# Nanobody edits at a helical site on bacterial TnpV

A tyrosine projecting from a helix, with a glutamate and a leucine close by, marks the site on the bacterial TnpV protein where this nanobody is modelled to bind. All structures and binding effects described here are computed predictions rather than measurements.

Target sequence: MSILERLYDGKVYPCEEILPQNYAEYRAISGQVGNDYEYLLKELSPEQLKRFEEMDKGRTKLSTIQAYANFEYGFKLGAMLMNEVFSNHQEVKE

Starting nanobody: QVQLVESGGGLVQAGGSLRLSCAVSGRTAVLKEMGWFRQAPGKEREFVATIRADSGRTLYADSVKGRFTISRDTAKNMVFLQMNSLKIEDTALYYCAVSYFFSGFGRIFEDFVNYWGQGTQVTVSS

Folding the sequences together gives this model.
């Protein structure tokens, strides 16, 4: 299936369906983090838990902002590369 | 701790509609992704739909895209799955699932689910 067909069908998901190269390591670390969430949710006082939730929200937001910035940079870089590789082709299109 | 209670399953004729609900209780502020999985008899549990807690962005399995809609009511801590144009192959036990993580990969993967509901049966008859 071509990239155009995937776009037309709504099957391109830039923020989704991207597996890291180190999936096994990612899975192991996320498992440990999940256990730490369970521990902290159980053991923290109500005041400490409120502070933890605010920190968690902030860290998650930073990660989301950076993920988009990385995507945007990579996309633009790829586009600039293609433009330079095929610059005389673009002039013919004019 | 987080608890999930599904409801809304039942028997419905092919072509019909059904709405599943998932009541999420406990420390919900740490949840990043919520979604639905389903398991037909003799098959592996499969992804159906996901919704991100931060943006509300959704993703669907190809087999249900255009027919199912996931949504949430953040004030009531509810997650919904509106199922339209139901087919016999949609017959399954449907599970609500939540995760502390954005997968970063478009969908909730079963390995990253932190809490599962007990499931609600959807049976589609011809």
């Amino acid at each position: 299936m071509s990239i155009l067909e995937r776009l037309y069908d709504g099957k391109v998901y830039p923020c989704e369906e991207i597996l890291p190269q180190n999936y096994a390591e990612y899975r192991a670390i996320s498992g440990q983090v999940g256990n730490d969430y369970e521990y902290l949710l159980k053991e923290l006082s109500p005041e400490q838990l409120k502070r933890f939730e605010e920190m968690d929200k902030g860290r998650t937001k930073l990660s989301t902002i950076q993920a988009y910035a990385n995507f945007e940079y990579g996309f633009k870089l790829g586009a600039m590369l293609m433009n330079e590789v095929f610059s005389n082709h673009q002039e013919v299109k004019e | 701790q987080v608890q999930l209670v599904e409801s809304g399953g039942g028997l419905v004729q092919a072509g019909g509609s059904l709405r599943l609900s998932c009541a999420v209780s406990g420390r919900t502020a740490v949840l990043k992704e919520m979604g639905w999985f389903r398991q037909a008899p003799g098959k592996e549990r499969e992804f159906v739909a996901t919704i991100r807690a931060d943006s509300g962005r959704t993703l669907y399995a190809d087999s249900v895209k255009g027919r199912f809609t996931i949504s949430r009511d953040t004030a009531k801590n509810m997650v919904f799955l509106q199922m339209n144009s139901l087919k016999i192959e949609d017959t399954a036990l449907y599970y609500c699932a939540v995760s502390y993580f954005f997968s970063g990969f478009g969908r909730i993967f079963e390995d990253f689910v932190n809490y599962w509901g007990q499931g609600t049966q959807v049976t589609v008859s011809s």

Residues are numbered sequentially along each chain, not by an antibody scheme. The tyrosine is target Tyr37, and binder Val30 of CDR1 and Tyr100 and Phe101 of CDR3 initially lie against it. Binder Lys32 pairs with target Asp56, and binder Asp111 with target Arg27. Other CDR3 residues reach the target loop around Leu19 and Pro20. Each variant is made from and compared with the working design, which begins as the starting nanobody and changes only when edits are adopted.

1. F105G, in CDR3, is predicted to strengthen binding. The phenyl ring rests on target Leu19, Pro20 and Tyr26, whereas glycine only grazes target Glu16. Binder Ile108 now covers target Leu19, and binder Arg52 forms a salt bridge with Glu16, although that glutamate loses binder Leu59 and lies near the like charge of binder Glu33. Removing the ring may let neighboring residues settle more favorably. The edit is adopted.

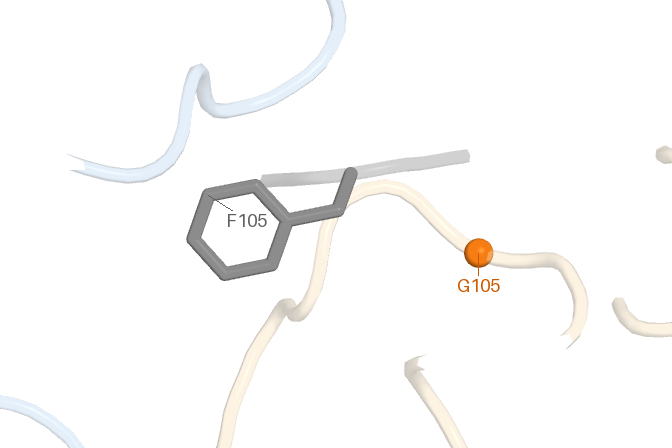
F105G, with the old binder laid onto the new pose; close-ups show the old side chain in gray, the new in orange and target residues in blue, though none is near enough to appear here. The close-ups each come from a single predicted structure, whose polar contacts are dashed; the text follows the consensus of the predictions, so the two can differ.

2. With R52K+Y100I+F101I+G104S, predicted binding is reduced. No reliable pose emerges, so the new contacts are unknown. The edits alter the CDR2 partner of target Glu16, a CDR3 glycine and both rings lying on target Gly34 and Tyr37. Branched isoleucines may fit that shallow helix surface poorly, but no single edit can be blamed.

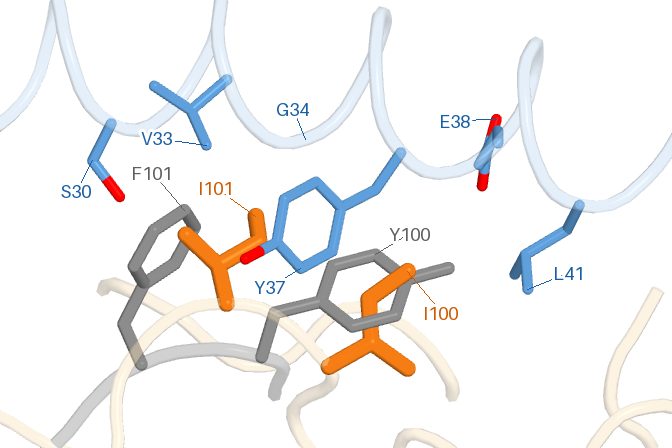
F101I and Y100I beside target Ser30, Val33, Gly34, Tyr37, Glu38 and Leu41.

3. A29L+V30T+Y100H+I108P is computed to be strongly unfavorable, and the variant cannot be placed with confidence. In the working design, binder Ala29 meets target Glu53, binder Val30 and Tyr100 share target Tyr37 and Leu41, and binder Ile108 covers target Leu19. More polar residues at 30 and 100 may suit their hydrophobic patch less well, and proline could distort CDR3.

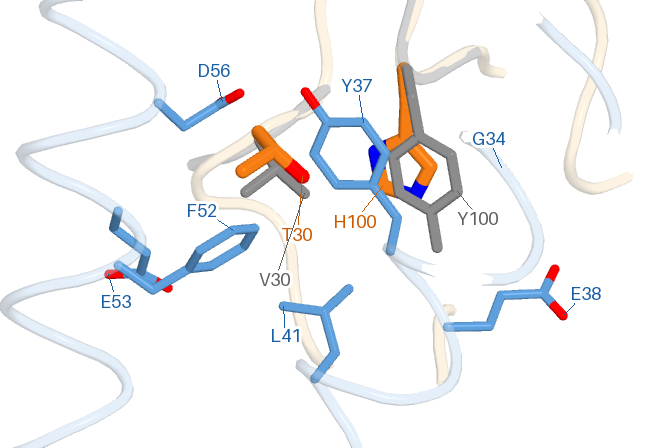
Y100H and V30T laid onto the earlier pose, near target Tyr37, Glu38, Leu41 and Glu53.

4. F101Y+G104K, both in CDR3, is expected to hurt binding. Binder Tyr101 keeps target Ser30 and Val33 but loses Gly34 and Tyr37. Binder Lys104 reaches target Tyr26, while the salt bridge from binder Arg52 to target Glu16 disappears. The added hydroxyl may be awkward against the helix, although the lysine could equally be responsible.

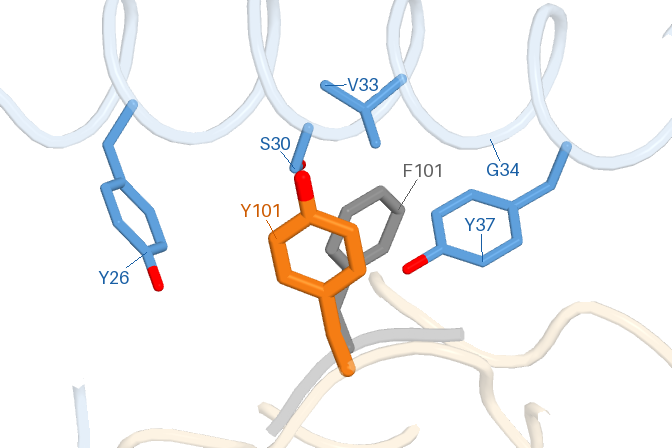
F101Y with target Tyr26, Ser30, Val33, Gly34 and Tyr37.

5. Y115N, at the end of CDR3, leaves predicted binding essentially unchanged. Tyrosine leans on target Glu38, which the shorter asparagine scarcely reaches, and binder Arg27 gains a salt bridge with target Glu53. Either the ring contributes little or the new ion pair offsets its loss. The working design keeps Tyr115.

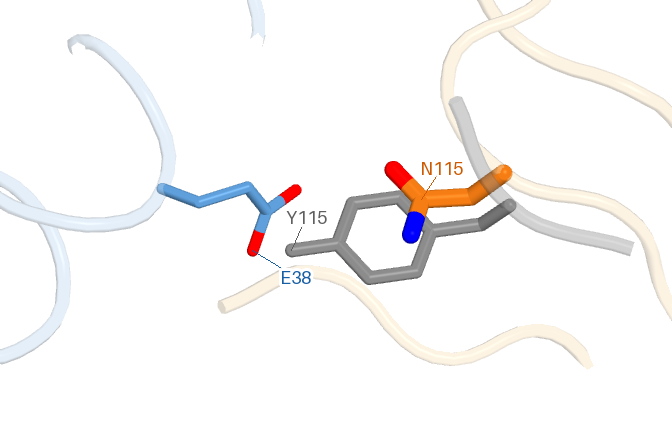
Y115N next to target Glu38.

6. R57S+Y100N+F101G+D111E is predicted to weaken binding, and the nanobody takes a different pose. Binder Ser57 in CDR2 and Gly101 make no lasting contact. Binder Asn100 hydrogen bonds to target Glu16, and the acid at binder position 111 trades target Arg27 for Lys57. Losing both rings from target Tyr37 plausibly removes an anchor for the original orientation.

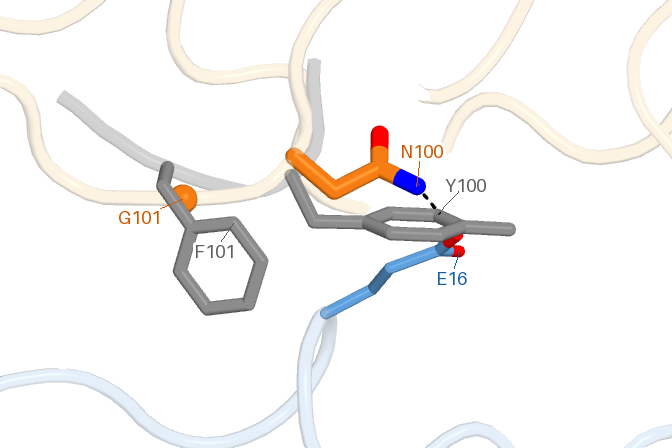
Y100N and F101G with target Glu16, the old binder laid onto the new pose.

7. For R27I+G104N, predicted binding is greatly reduced, with no dependable pose. Before the edits, binder Arg27 in CDR1 lies along target Leu41 and Leu49, and binder Gly104 brushes target Glu16 and Glu17. Isoleucine may lack arginine's reach, or asparagine may sit badly against the target loop; this variant cannot distinguish the two.

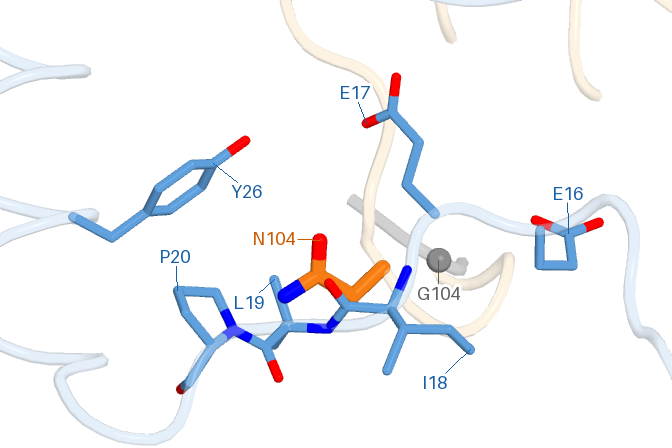
G104N laid onto the earlier pose, beside target Glu16 through Pro20 and Tyr26.

8. Y100W is expected to hurt binding severely. Binder Tyr100 fits against target Gly34, Tyr37, Glu38 and Leu41, whereas the tryptophan variant has no convincing placement. As a lone edit, it shows that an aromatic ring is not sufficient here in the model. The larger indole probably does not fit the space that tyrosine occupies.

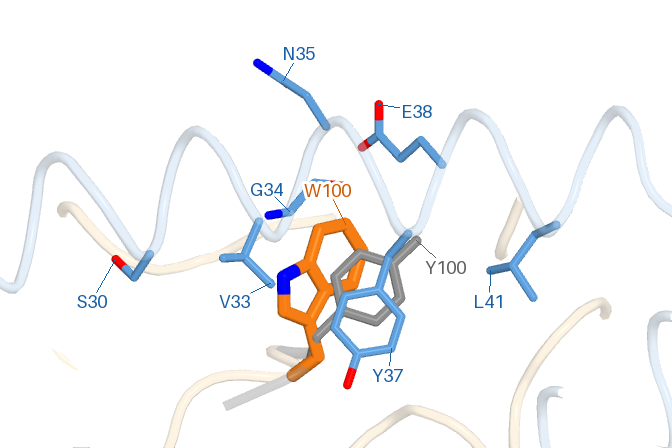
Y100W laid onto the earlier pose, among target residues including Gly34, Tyr37, Glu38 and Leu41.

9. F101R+D111Y is computed to be highly unfavorable, and its pose is uncertain. The first edit puts a charge where a phenyl ring covers target Val33 and Tyr37. The second removes the carboxylate that pairs with target Arg27 and hydrogen bonds to target Tyr23. Either change could account for the loss.

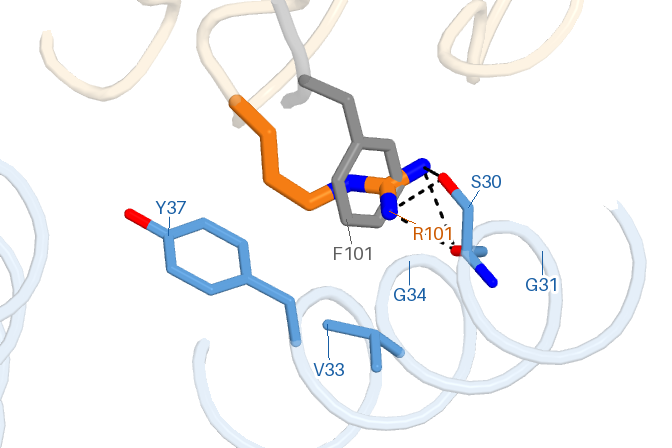
F101R with target Ser30, Gly31, Val33, Gly34 and Tyr37.

10. With G104M+Y115R, predicted binding is improved. Binder Arg115 turns a simple contact with target Glu38 into a salt bridge, and binder Met104 extends the glycine's light touch to target Ile18 and Leu19. Binder Arg27 pairs with target Glu53, while target Glu16 loses both the attraction of binder Arg52 and the repulsion of binder Glu33. Better charge matching and fuller coverage of the loop may both contribute. Both edits enter the working design.

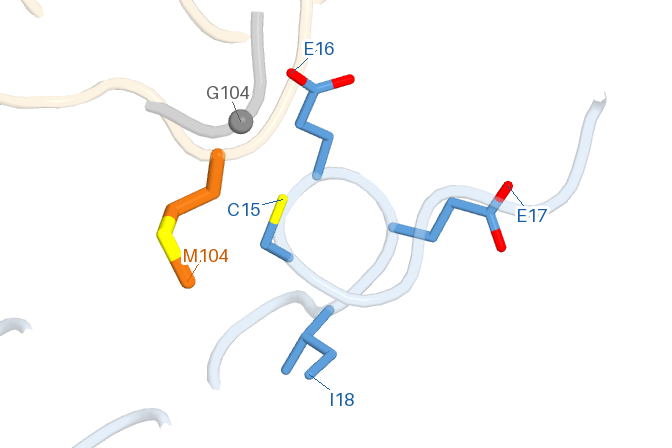
G104M beside target Cys15, Glu16, Glu17 and Ile18.

11. D54P, in CDR2, is predicted to weaken binding. Aspartate only skims target Thr64, and proline makes no consistent contact, while binder Phe112 gains one with target Arg27. These small changes do not explain the result, which may reflect the lost charge or a constrained backbone.

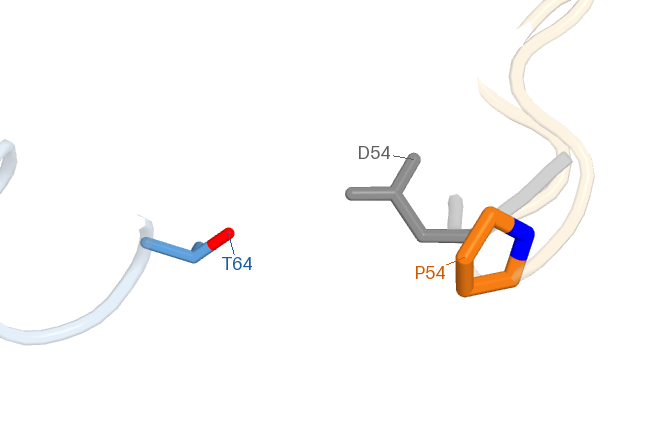
D54P near target Thr64.

12. Y100N+D111G sharply reduces predicted binding and yields no trustworthy pose. Binder Tyr100 otherwise covers target Tyr37 and Leu41 and hydrogen bonds to Glu38, while binder Asp111 holds target Tyr23 and Arg27. Shortening both probably releases CDR3 at two separate points along the site.

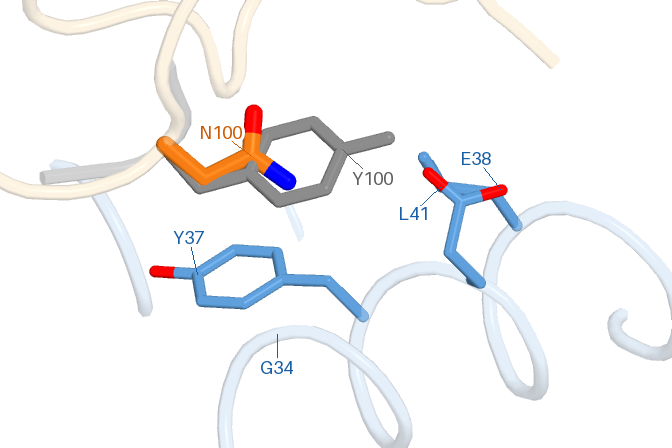
Y100N laid onto the earlier pose, with target Gly34, Tyr37, Glu38 and Leu41.

13. R27F+F101L+G105H+D111Q is computed to be very unfavorable. Binder Phe27 keeps target Leu41 and Leu49 but cannot pair with Glu53. Binder Gln111 still touches target Arg27, without the salt bridge or the hydrogen bond to target Tyr23. Binder Leu101 gives up target Gly34 and Tyr37, and binder His105 reaches target Leu19. The lost ion pairs are a plausible cause, though neither is tested alone.

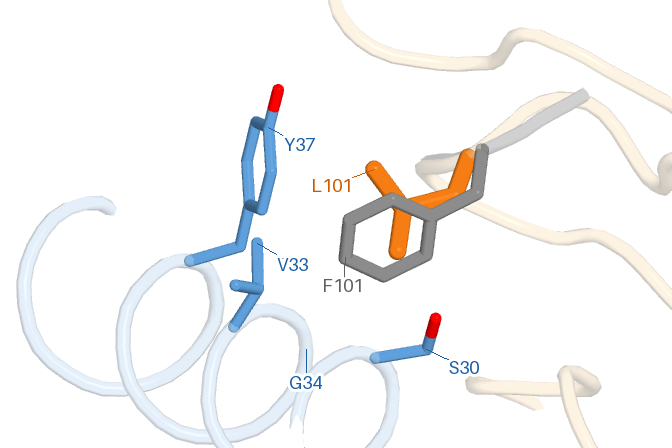
F101L with target Ser30, Val33, Gly34 and Tyr37.

14. F101L+S103I+F112L, all in CDR3, is expected to help binding. Binder Leu101 again holds only target Ser30 and Val33, and binder Ile103 lightly meets target Tyr26 where serine had no stable contact. Binder position 112 shifts from target Tyr23, Tyr26 and Ser30 to Arg27, and binder Ile108 leaves Tyr23. A backbone hydrogen bond appears between binder Met104 and target Tyr26, suggesting that a reseated loop outweighs the lost packing. All three edits are carried forward.

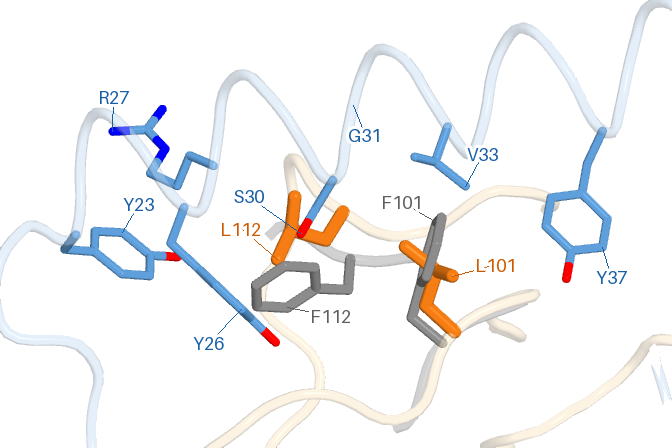
F101L and F112L along target Tyr23, Tyr26, Arg27, Ser30, Val33 and Tyr37.

15. With F102E, in CDR3, predicted binding is reduced. Glutamate preserves the contact with target Thr60 and adds a hydrogen bond to target Thr64, so the contacts alone do not account for the decline. The new bond may not repay the cost of drawing a carboxylate partly out of water. The working design keeps Phe102.

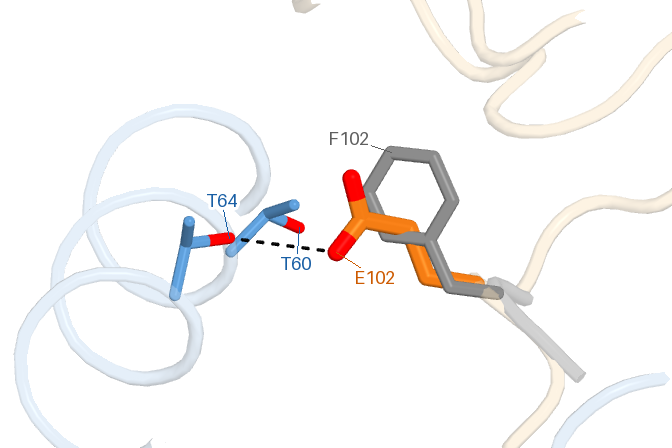
F102E beside target Thr60 and Thr64.

16. V30I+E33D+F102E+F109Q is predicted to strengthen binding. In CDR1, the larger Ile30 stays on target Tyr37 and Leu41, while position 33 remains out of steady contact. Binder Glu102 again bonds to target Thr64, and binder Gln109 stays on target Tyr23, against which binder Asp111 and Leu112 now also pack. Binder Lys32 gains a hydrogen bond to target Tyr37, although binder Tyr100 loses target Leu41. Since F102E alone is unfavorable, the other edits presumably outweigh it or change its setting. All four are adopted.

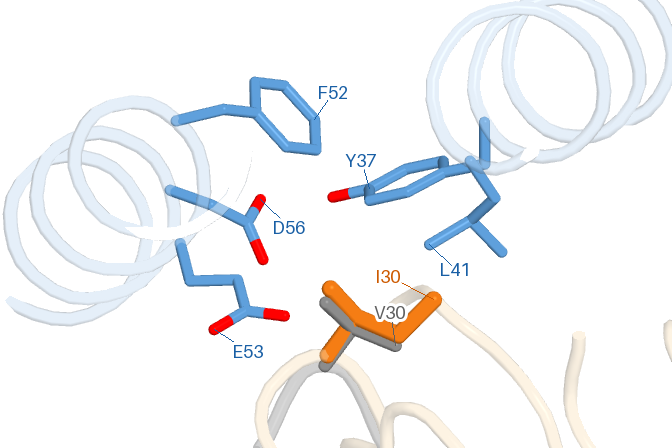
V30I with target Tyr37, Leu41, Phe52, Glu53 and Asp56.

17. M104P is computed to be unfavorable. Binder Met104 spans target Ile18, Leu19, Pro20 and Tyr26 and makes a backbone hydrogen bond with that tyrosine. Proline retains only the packing against Pro20 and Tyr26. Its short ring and missing amide hydrogen probably explain the lost reach and bond, and methionine is retained.

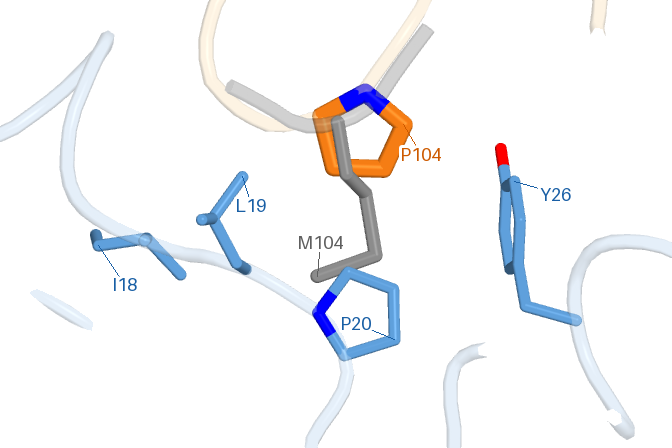
M104P beside target Ile18, Leu19, Pro20 and Tyr26.

The best design is variant 16, which carries V30I+E33D+F101L+F102E+S103I+G104M+F105G+F109Q+F112L+Y115R. Its predicted binding is greatly improved over the start, and its interface is modelled with confidence.

Final nanobody: QVQLVESGGGLVQAGGSLRLSCAVSGRTAILKDMGWFRQAPGKEREFVATIRADSGRTLYADSVKGRFTISRDTAKNMVFLQMNSLKIEDTALYYCAVSYLEIMGGRIQEDLVNRWGQGTQVTVSS

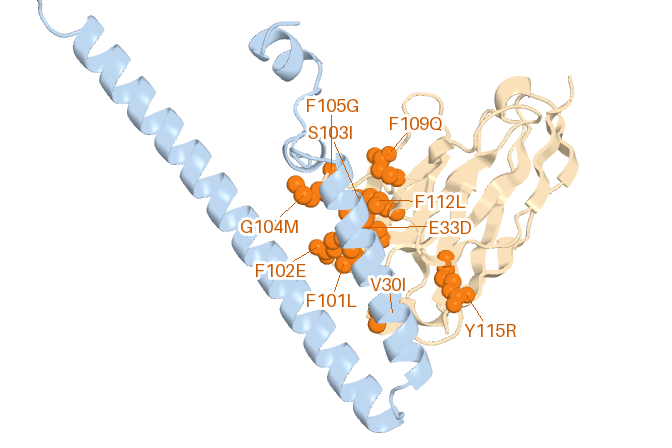
The whole final complex, with the target in pale blue, the binder in pale orange and side chains that differ from the start as orange spheres.

Against this target, the predictions favor a hydrophobic center around target Tyr37 and Leu41, covered by binder Tyr100 and an aliphatic residue at 30. Binder position 101 accepts phenylalanine or, in suitable company, leucine against target Ser30 and Val33. Near the target loop and Tyr26, the favored arrangement is a long, flexible, nonpolar methionine at binder position 104, with glycine at 105 and leucine at 112.

Around these patches, the predictions favor complementary charges: binder Arg27, Lys32 and Arg115 face target Glu53, Asp56 and Glu38, and binder Asp54 and Asp111 face target Lys61 and Arg27. Every variant replacing binder Tyr100, Arg27 or Asp111 has weaker predicted binding, although only Y100W isolates such an effect. The predictions also argue against proline at binder position 54 or 104, phenylalanine at 105, and glutamate at 102 without accompanying edits.